The target is human protein Hikeshi (HIKESHI).

Target sequence: MFGCLVAGRLVQTAAQQVAEDKFVFDLPDYESINHVVVFMLGTIPFPEGMGGSVYFSYPDSNGMPVWQLLGFVTNGKPSAIFKISGLKSGEGSQHPFGAMNIVRTPSVAQIGISVELLDSMAQQTPVGNAAVSSVDSFTQFTQKMLDNFYNFASSFAVSQAQMTPSPSEMFIPANVVLKWYENFQRRLAQNPLFW

Starting binder: SPIQEEFEKLMERAEYYFEWAEKYYELGDKEYALLFFEFAARLFKKAAELAKKNNDPESYKEAIEYAEEAQKYAEEIQKELEK

Here is the predicted structure of the unmutated complex.
């Protein structure tokens, strides 16, 4: 159902399901992590009127878990980037995971996803500046890079009727990725903040 | 009063979502802006119901007007996303 990505690491797609409506990803070496991407896998949506509350957990000085609400993913917002670098010394928030026996290693943080009613999600507020679409330059760069790639590649798309005997498929000429890479890299070198 | 305290908590939380929805919209995250305007509208409507139960027509009017404003922004953003 869900995926979890940290820059420079392999994407995680096998969440530990700790309840019917609760999923957990382990984040080893969490002190080196600045951002986490949480997204919906596949085409199975949340049930109508429901969504996902996303929490970050790390062990406190006593080894007890501290849970913080980062934000949300929903059918209308199926992926989100969360900044976690400022949260590792923050205070906990109200959360649905406190009564559960979640096995954890002391040096490992966790991302928890709780499938809840939208009305219940609305009654919580994310902690600090954890919710993403913050103005931090990494998040903005990543979003603009993805938008830039999609727009560039899409401009070269051709129908399958033009290229192959399977006319319902769309194709991109093989050199478009290289053209995009070279163009984006040149623009970034001229202005590292052009995005 | 417990009802007045709950009303004030709902209004504060709804205003939080309304303000952040505006910020997300300015940053170009229309999907999150839409979500947060919808959350604000839900909470303002809930606050209006409490004001009505508490026989407070001025608080009712304030909450329902904010709920309608949040819903209007959500509808406008939804139309933008469908284009």
């Amino acid at each position: 159902m869900f995926g979890c990505l940290v820059a420079g690491r392999l994407v995680q797609t096998a969440a530990q399901q700790v309840a019917e409506d609760k999923f957990v990803f382990d984040l080893p070496d969490y002190e080196s992590i600045n951002h986490v991407v949480v997204f919906m896998l596949g085409t199975i949506p949340f049930p109508e009127g429901m969504g996902g509350s996303v929490y970050f957990s790390y062990p406190d000085s006593n080894g007890m878990p501290v849970w913080q609400l980062l934000g949300f993913v929903t059918n209308g917002k199926p992926s989100a980037i969360f900044k976690i670098s400022g949260l590792k010394s923050g205070e906990g928030s109200q959360h649905p995971f406190g009564a559960m026996n979640i096995v954890r290693t002391p040096s490992v943080a966790q991302i928890g996803i709780s499938v809840e009613l939208l009305d219940s999600m609305a009654q919580q507020t994310p902690v600090g500046n954890a919710a993403v679409s913050s103005v931090d330059s990494f998040t903005q760069f990543t979003q603009k890079m993805l938008d830039n790639f999609y727009n560039f590649a899409s401009s070269f798309a051709v129908s399958q009727a033009q290229m192959t005997p399977s006319p319902s498929e769309m194709f991109i000429p093989a050199n478009v990725v290289l053209k995009w890479y070279e163009n984006f890299q040149r623009r970034l070198a001229q202005n590292p903040l052009f995005w | 009063s417990p009802i007045q305290e709950e009303f004030e908590k709902l209004m504060e939380r709804a205003e939080y979502y309304f303000e952040w929805a505006e910020k997300y919209y300015e940053l170009g995250d229309k999907e999150y802006a839409l979500l947060f305007f919808e959350f604000a509208a839900r909470l303002f409507k809930k606050a209006a119901e409490l004001a009505k139960k508490n026989n407070d027509p001025e608080s009712y009017k304030e909450a329902i007007e904010y709920a309608e404003e949040a819903q209007k922004y959500a509808e406008e953003i939804q139309k933008e996303l469908e284009k």

All structures are modeled, and every statement about binding is a prediction drawn from the modeled interface, not a measurement.

## Mutant 1

E31Y+Y32M+R42N alters helix 2 of the starting binder, which is the first reference. Binder Glu31 lies against target Gly76 and Lys77, Tyr32 touches target Lys77 and hydrogen-bonds to the Phe72 backbone, and Arg42 forms a salt bridge with target Asp119.

Predicted binding is far weaker. The mutant cannot be placed reliably on the target, so its contacts are unknown. Losing the tyrosine hydroxyl and the arginine charge may matter, but the mutations cannot be judged separately.

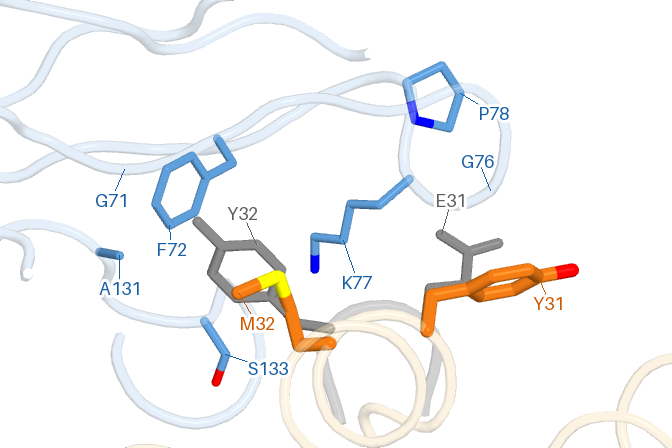
Y32M and E31Y near target Phe72, Gly76 and Lys77, with old side chains gray, new ones orange and target residues blue. These views use one predicted model apiece and draw its polar contacts as dashes; the text goes by what most predictions agree on, which may be fewer bonds.

## Mutant 2

Y16R+K45R replaces binder Tyr16, which rests on target Thr125 and Pro126 from helix 1, and Lys45, which has no lasting target contact.

Computed binding goes down. Arg16 keeps target Thr125 but loses Pro126, Arg45 stays unengaged, and binder Arg13 and Tyr17 lose Thr125. An aromatic ring probably covers this proline-containing loop better than a flexible, charged chain.

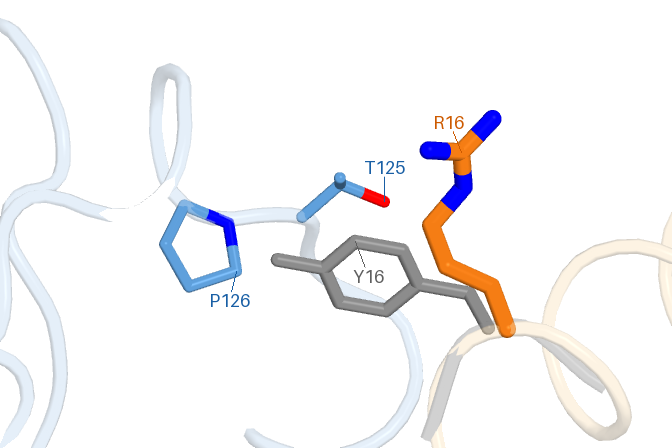
Y16R beside target Thr125 and Pro126.

## Mutant 3

In Y17Q+K45R, the interface residue exchanged is binder Tyr17, which contacts target Phe72, Ala122 and Thr125 and hydrogen-bonds to the Gln124 backbone.

The mutant ranks far lower, and no dependable binding mode emerges. Since position 45 has no steady contact in the reference, loss of the ring at 17 is the likelier cause.

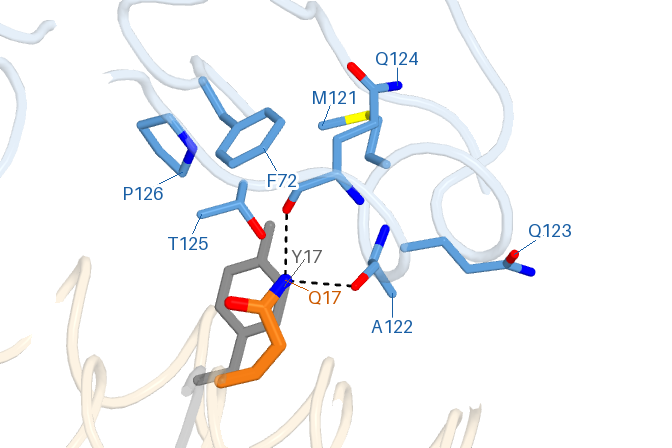
Y17Q among target Phe72, Ala122, Gln124 and Thr125.

## Mutant 4

Y16W+Y17H+K45R changes both binder tyrosines that meet target Thr125, along with the noncontacting Lys45.

The combination is predicted to be very harmful. Trp16 still covers target Thr125 and Pro126. His17 keeps the bond to the target Gln124 backbone but gives up Phe72, Ala122 and Thr125, suggesting that the smaller ring leaves the site underfilled in this background.

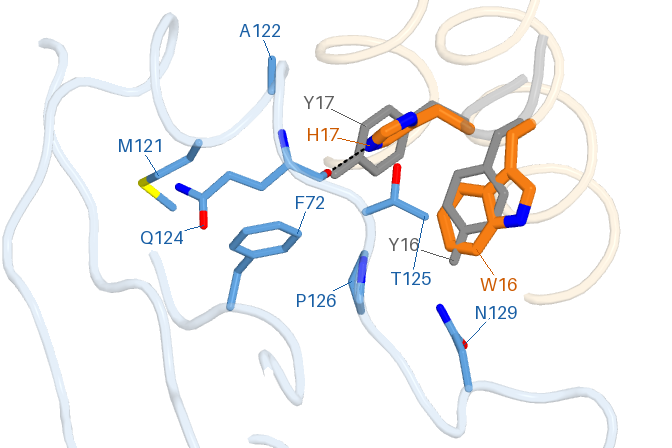
Y17H and Y16W with target Phe72, Gln124, Thr125 and Pro126.

## Mutant 5

Y16W+E26D+L27W pairs the same tryptophan with mutations at the end of helix 1. There, binder Glu26 has no regular partner, and Leu27 only grazes target Ser133 and Gln140.

Computed binding goes up, and the mutant becomes the reference. Trp27 lies against target Val132 and Ser133 and makes a backbone hydrogen bond to Ser134. Trp16 retains the tyrosine's contacts and Asp26 adds none, so the larger surface at 27 is the most plausible source of the gain, although it is not tested alone.

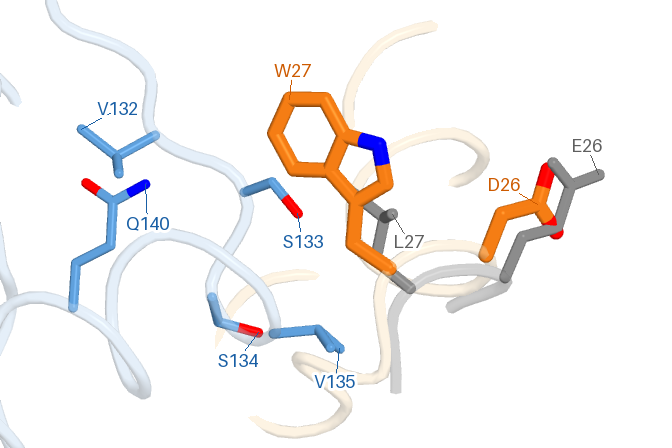
L27W and E26D near target Val132, Ser133 and Ser134.

## Mutant 6

W16Y+D26E+K45R restores two starting residues and puts arginine at 45. Of the binder residues replaced, only Trp16 touches the target, at Thr125 and Pro126.

The mutant is inferior by the score. Tyr16 keeps both partners and even adds a hydrogen bond to the target Pro126 backbone, while Glu26 and Arg45 remain unengaged. The contacts do not explain the decline.

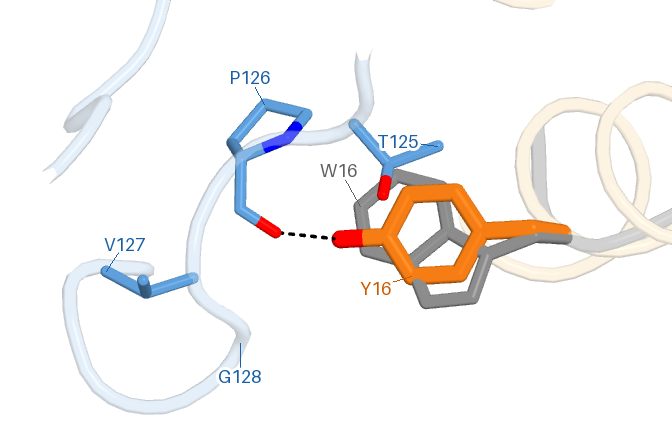
W16Y alongside target Thr125 through Gly128.

## Mutant 7

W16Y+Y17H+L43V replaces the two binder rings on target Thr125 and Pro126 and shortens Leu43, which touches target Ala122.

Predicted binding is weaker. Tyr16 hardly reaches target Thr125, His17 touches it and bonds to the Ala122 and Gln124 backbones, and Val43 retains Ala122. Reduced coverage of target Pro126 and Phe72 may outweigh new contacts from binder Trp20 and Tyr24.

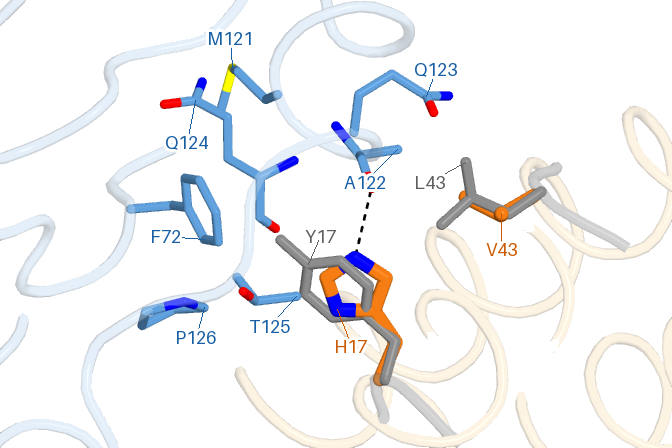
Y17H and L43V near target Phe72, Ala122 and Gln124.

## Mutant 8

F36Y+L43V adds a hydroxyl to binder Phe36, which sits against target Phe72, and again trims Leu43 opposite target Ala122.

The pair is predicted to be slightly helpful and is carried forward as the reference. Both new residues keep their partners. Binder Tyr32 also reaches target Ala80, and binder Lys46 hydrogen-bonds to target Gln123. A small adjustment in the fit of helix 2 may be responsible.

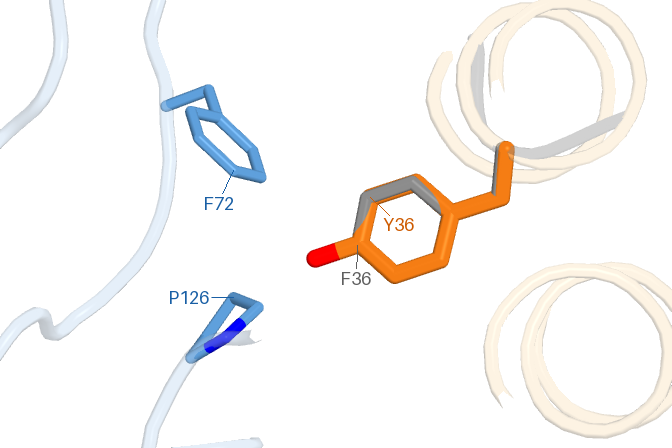
F36Y with target Phe72 and Pro126.

## Mutant 9

Y17H+K45R revisits binder Tyr17, which now spans target Phe72, Ala122, Thr125 and Pro126 and bonds to the Gln124 backbone. Lys45 still has no steady partner.

Computed binding is essentially unchanged, and the reference stays. His17 bonds to the target Ala122 and Gln124 backbones and touches Thr125. Binder Trp20, Trp27 and Tyr36 gain target Gly128, Ala131 and Pro126, respectively, which may compensate for the smaller ring here.

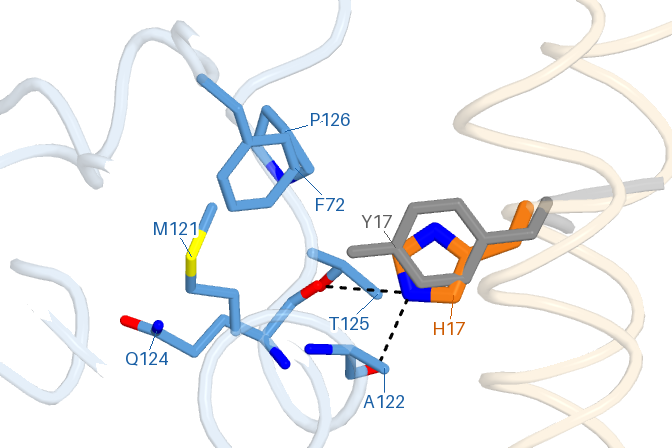
Y17H facing target Ala122, Gln124 and Thr125.

## Mutant 10

L10M+Y17H+E31S combines the histidine with mutations at binder Leu10, which brushes target Gln123, and Glu31, which lies on target Gly76 and Lys77.

The set is predicted to be harmless, with no clear gain, and is not retained. Met10 has no stable contact, and His17 behaves as in mutant 9. Ser31 keeps target Lys77 and hydrogen-bonds to the Gly76 backbone, while binder Lys46 loses target Gln123. Gains and losses appear to cancel.

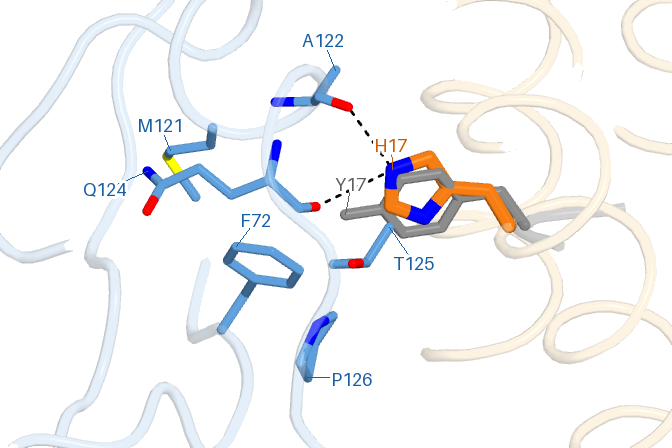
Y17H amid target Phe72, Ala122, Gln124 and Pro126.

## Mutant 11

W16Y+Y17H+E31S repeats the mutations at 17 and 31 while replacing binder Trp16 over target Thr125 and Pro126.

The mutant ranks slightly higher and becomes the reference. Tyr16 touches target Thr125 and hydrogen-bonds to the Pro126 and Gly128 backbones. His17 bonds to the backbone of target Ala122 and Gln124, and Ser31 to that of Gly76. These polar side chains plausibly suit exposed main chain, but mutants 6 and 7 suggest that any benefit of Tyr16 depends on its surroundings.

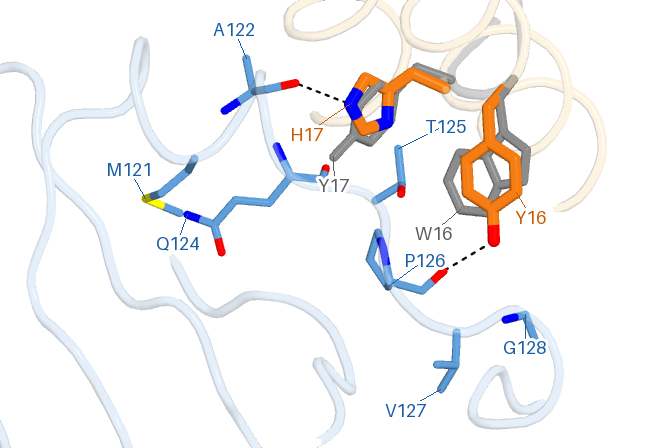
Y17H and W16Y along target Ala122, Gln124, Pro126 and Gly128.

## Mutant 12

H17Q+W20F+F39G alters three binder rings. His17 bonds to target backbone, Trp20 covers target Gly128 and Ala131, and Phe39 nestles among target Phe72, Leu118, Met121 and Ala122.

Computed binding goes down sharply, and the modeled placement is too uncertain to interpret. Glycine at 39 removes a central hydrophobic side chain and may destabilize the helix. Gln17, also present in mutant 3, and the smaller Phe20 could contribute too.

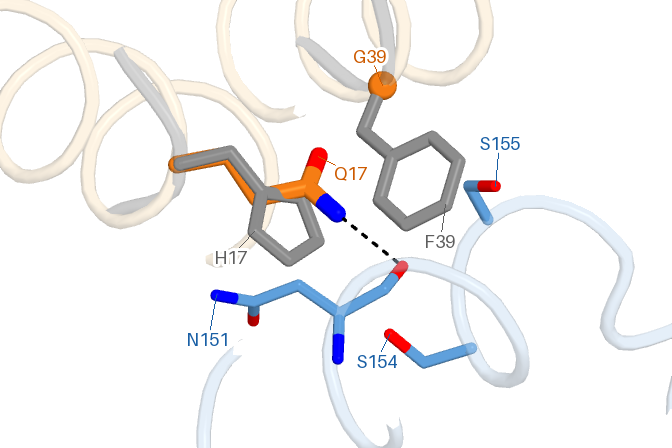
H17Q and F39G, with the old binder overlaid on the new pose and target Asn151, Ser154 and Ser155 drawn.

## Mutant 13

V43H changes only the binder valine that contacts target Ala122.

It is far inferior by the score. His43 touches target Gln123 instead, and binder Arg13 loses its hydrogen bonds and packing with that glutamine. Since leucine and valine both fit here, the bulkier polar ring probably suits the alanine surface poorly and displaces Arg13.

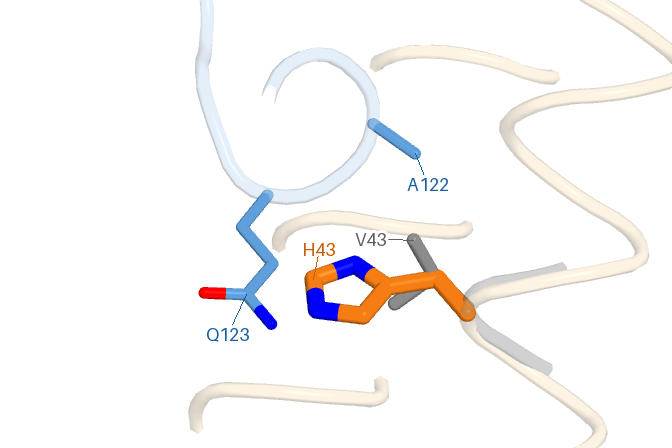
V43H next to target Ala122 and Gln123.

## Mutant 14

L10M+K23R+I64K involves binder Leu10, in marginal contact with target Gln123, and Lys23 and Ile64 (helix 3), neither of which steadily engages the target.

Predicted binding is about the same, so the reference is kept. None of the new side chains makes a lasting target contact, which probably accounts for the lack of effect, although binder Ser31 loses its bond to target Gly76.

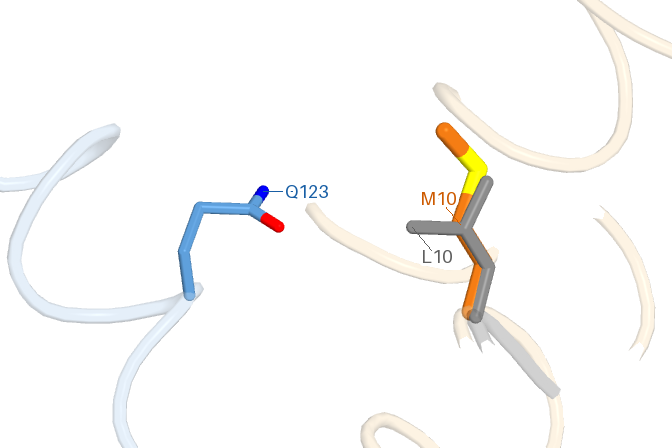
L10M near target Gln123.

## Final design and target preferences

The best design is mutant 11, which carries Y17H+E26D+L27W+E31S+F36Y+L43V relative to the start and has far stronger predicted binding than that binder.

Final sequence: SPIQEEFEKLMERAEYHFEWAEKYYDWGDKSYALLYFEFAARVFKKAAELAKKNNDPESYKEAIEYAEEAQKYAEEIQKELEK

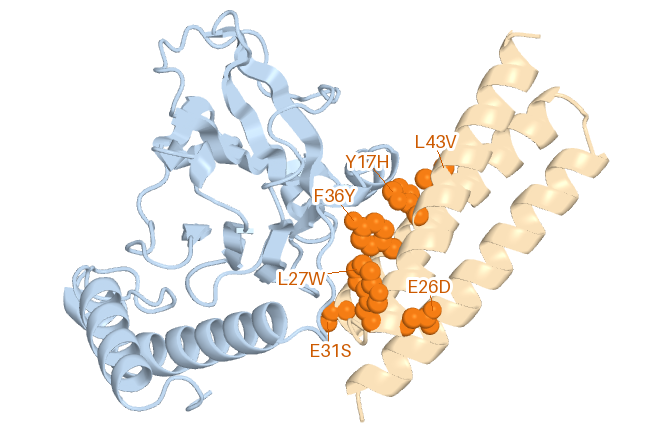
The final complex, with the target pale blue, the binder pale orange and side chains that differ from the start as orange spheres.

The predictions favor a hydrophobic face on binder helix 2. Tyr32, Leu35, Tyr36 and Phe39 gather around target Phe72, Phe39 extends to target Leu118, Met121 and Ala122, and an aliphatic residue at 43 covers Ala122. Salt bridges flank this patch, from binder Asp29 to target Lys77 and from binder Arg42 to target Asp119.

Along the target's exposed backbone, the models favor hydrogen-bonding side chains, as in binder Arg13, Tyr16, His17 and Ser31. Large aromatics at binder 20 and 27 cover the target stretch from Gly128 to Ser133.

The clearest change to avoid is histidine at binder 43. Combined mutations also argue against removing the rings at 16, 17 or 39, or replacing Tyr32 and Arg42 together. Exchanging one ring for another at 16 or 17 is best judged in the context of the whole interface.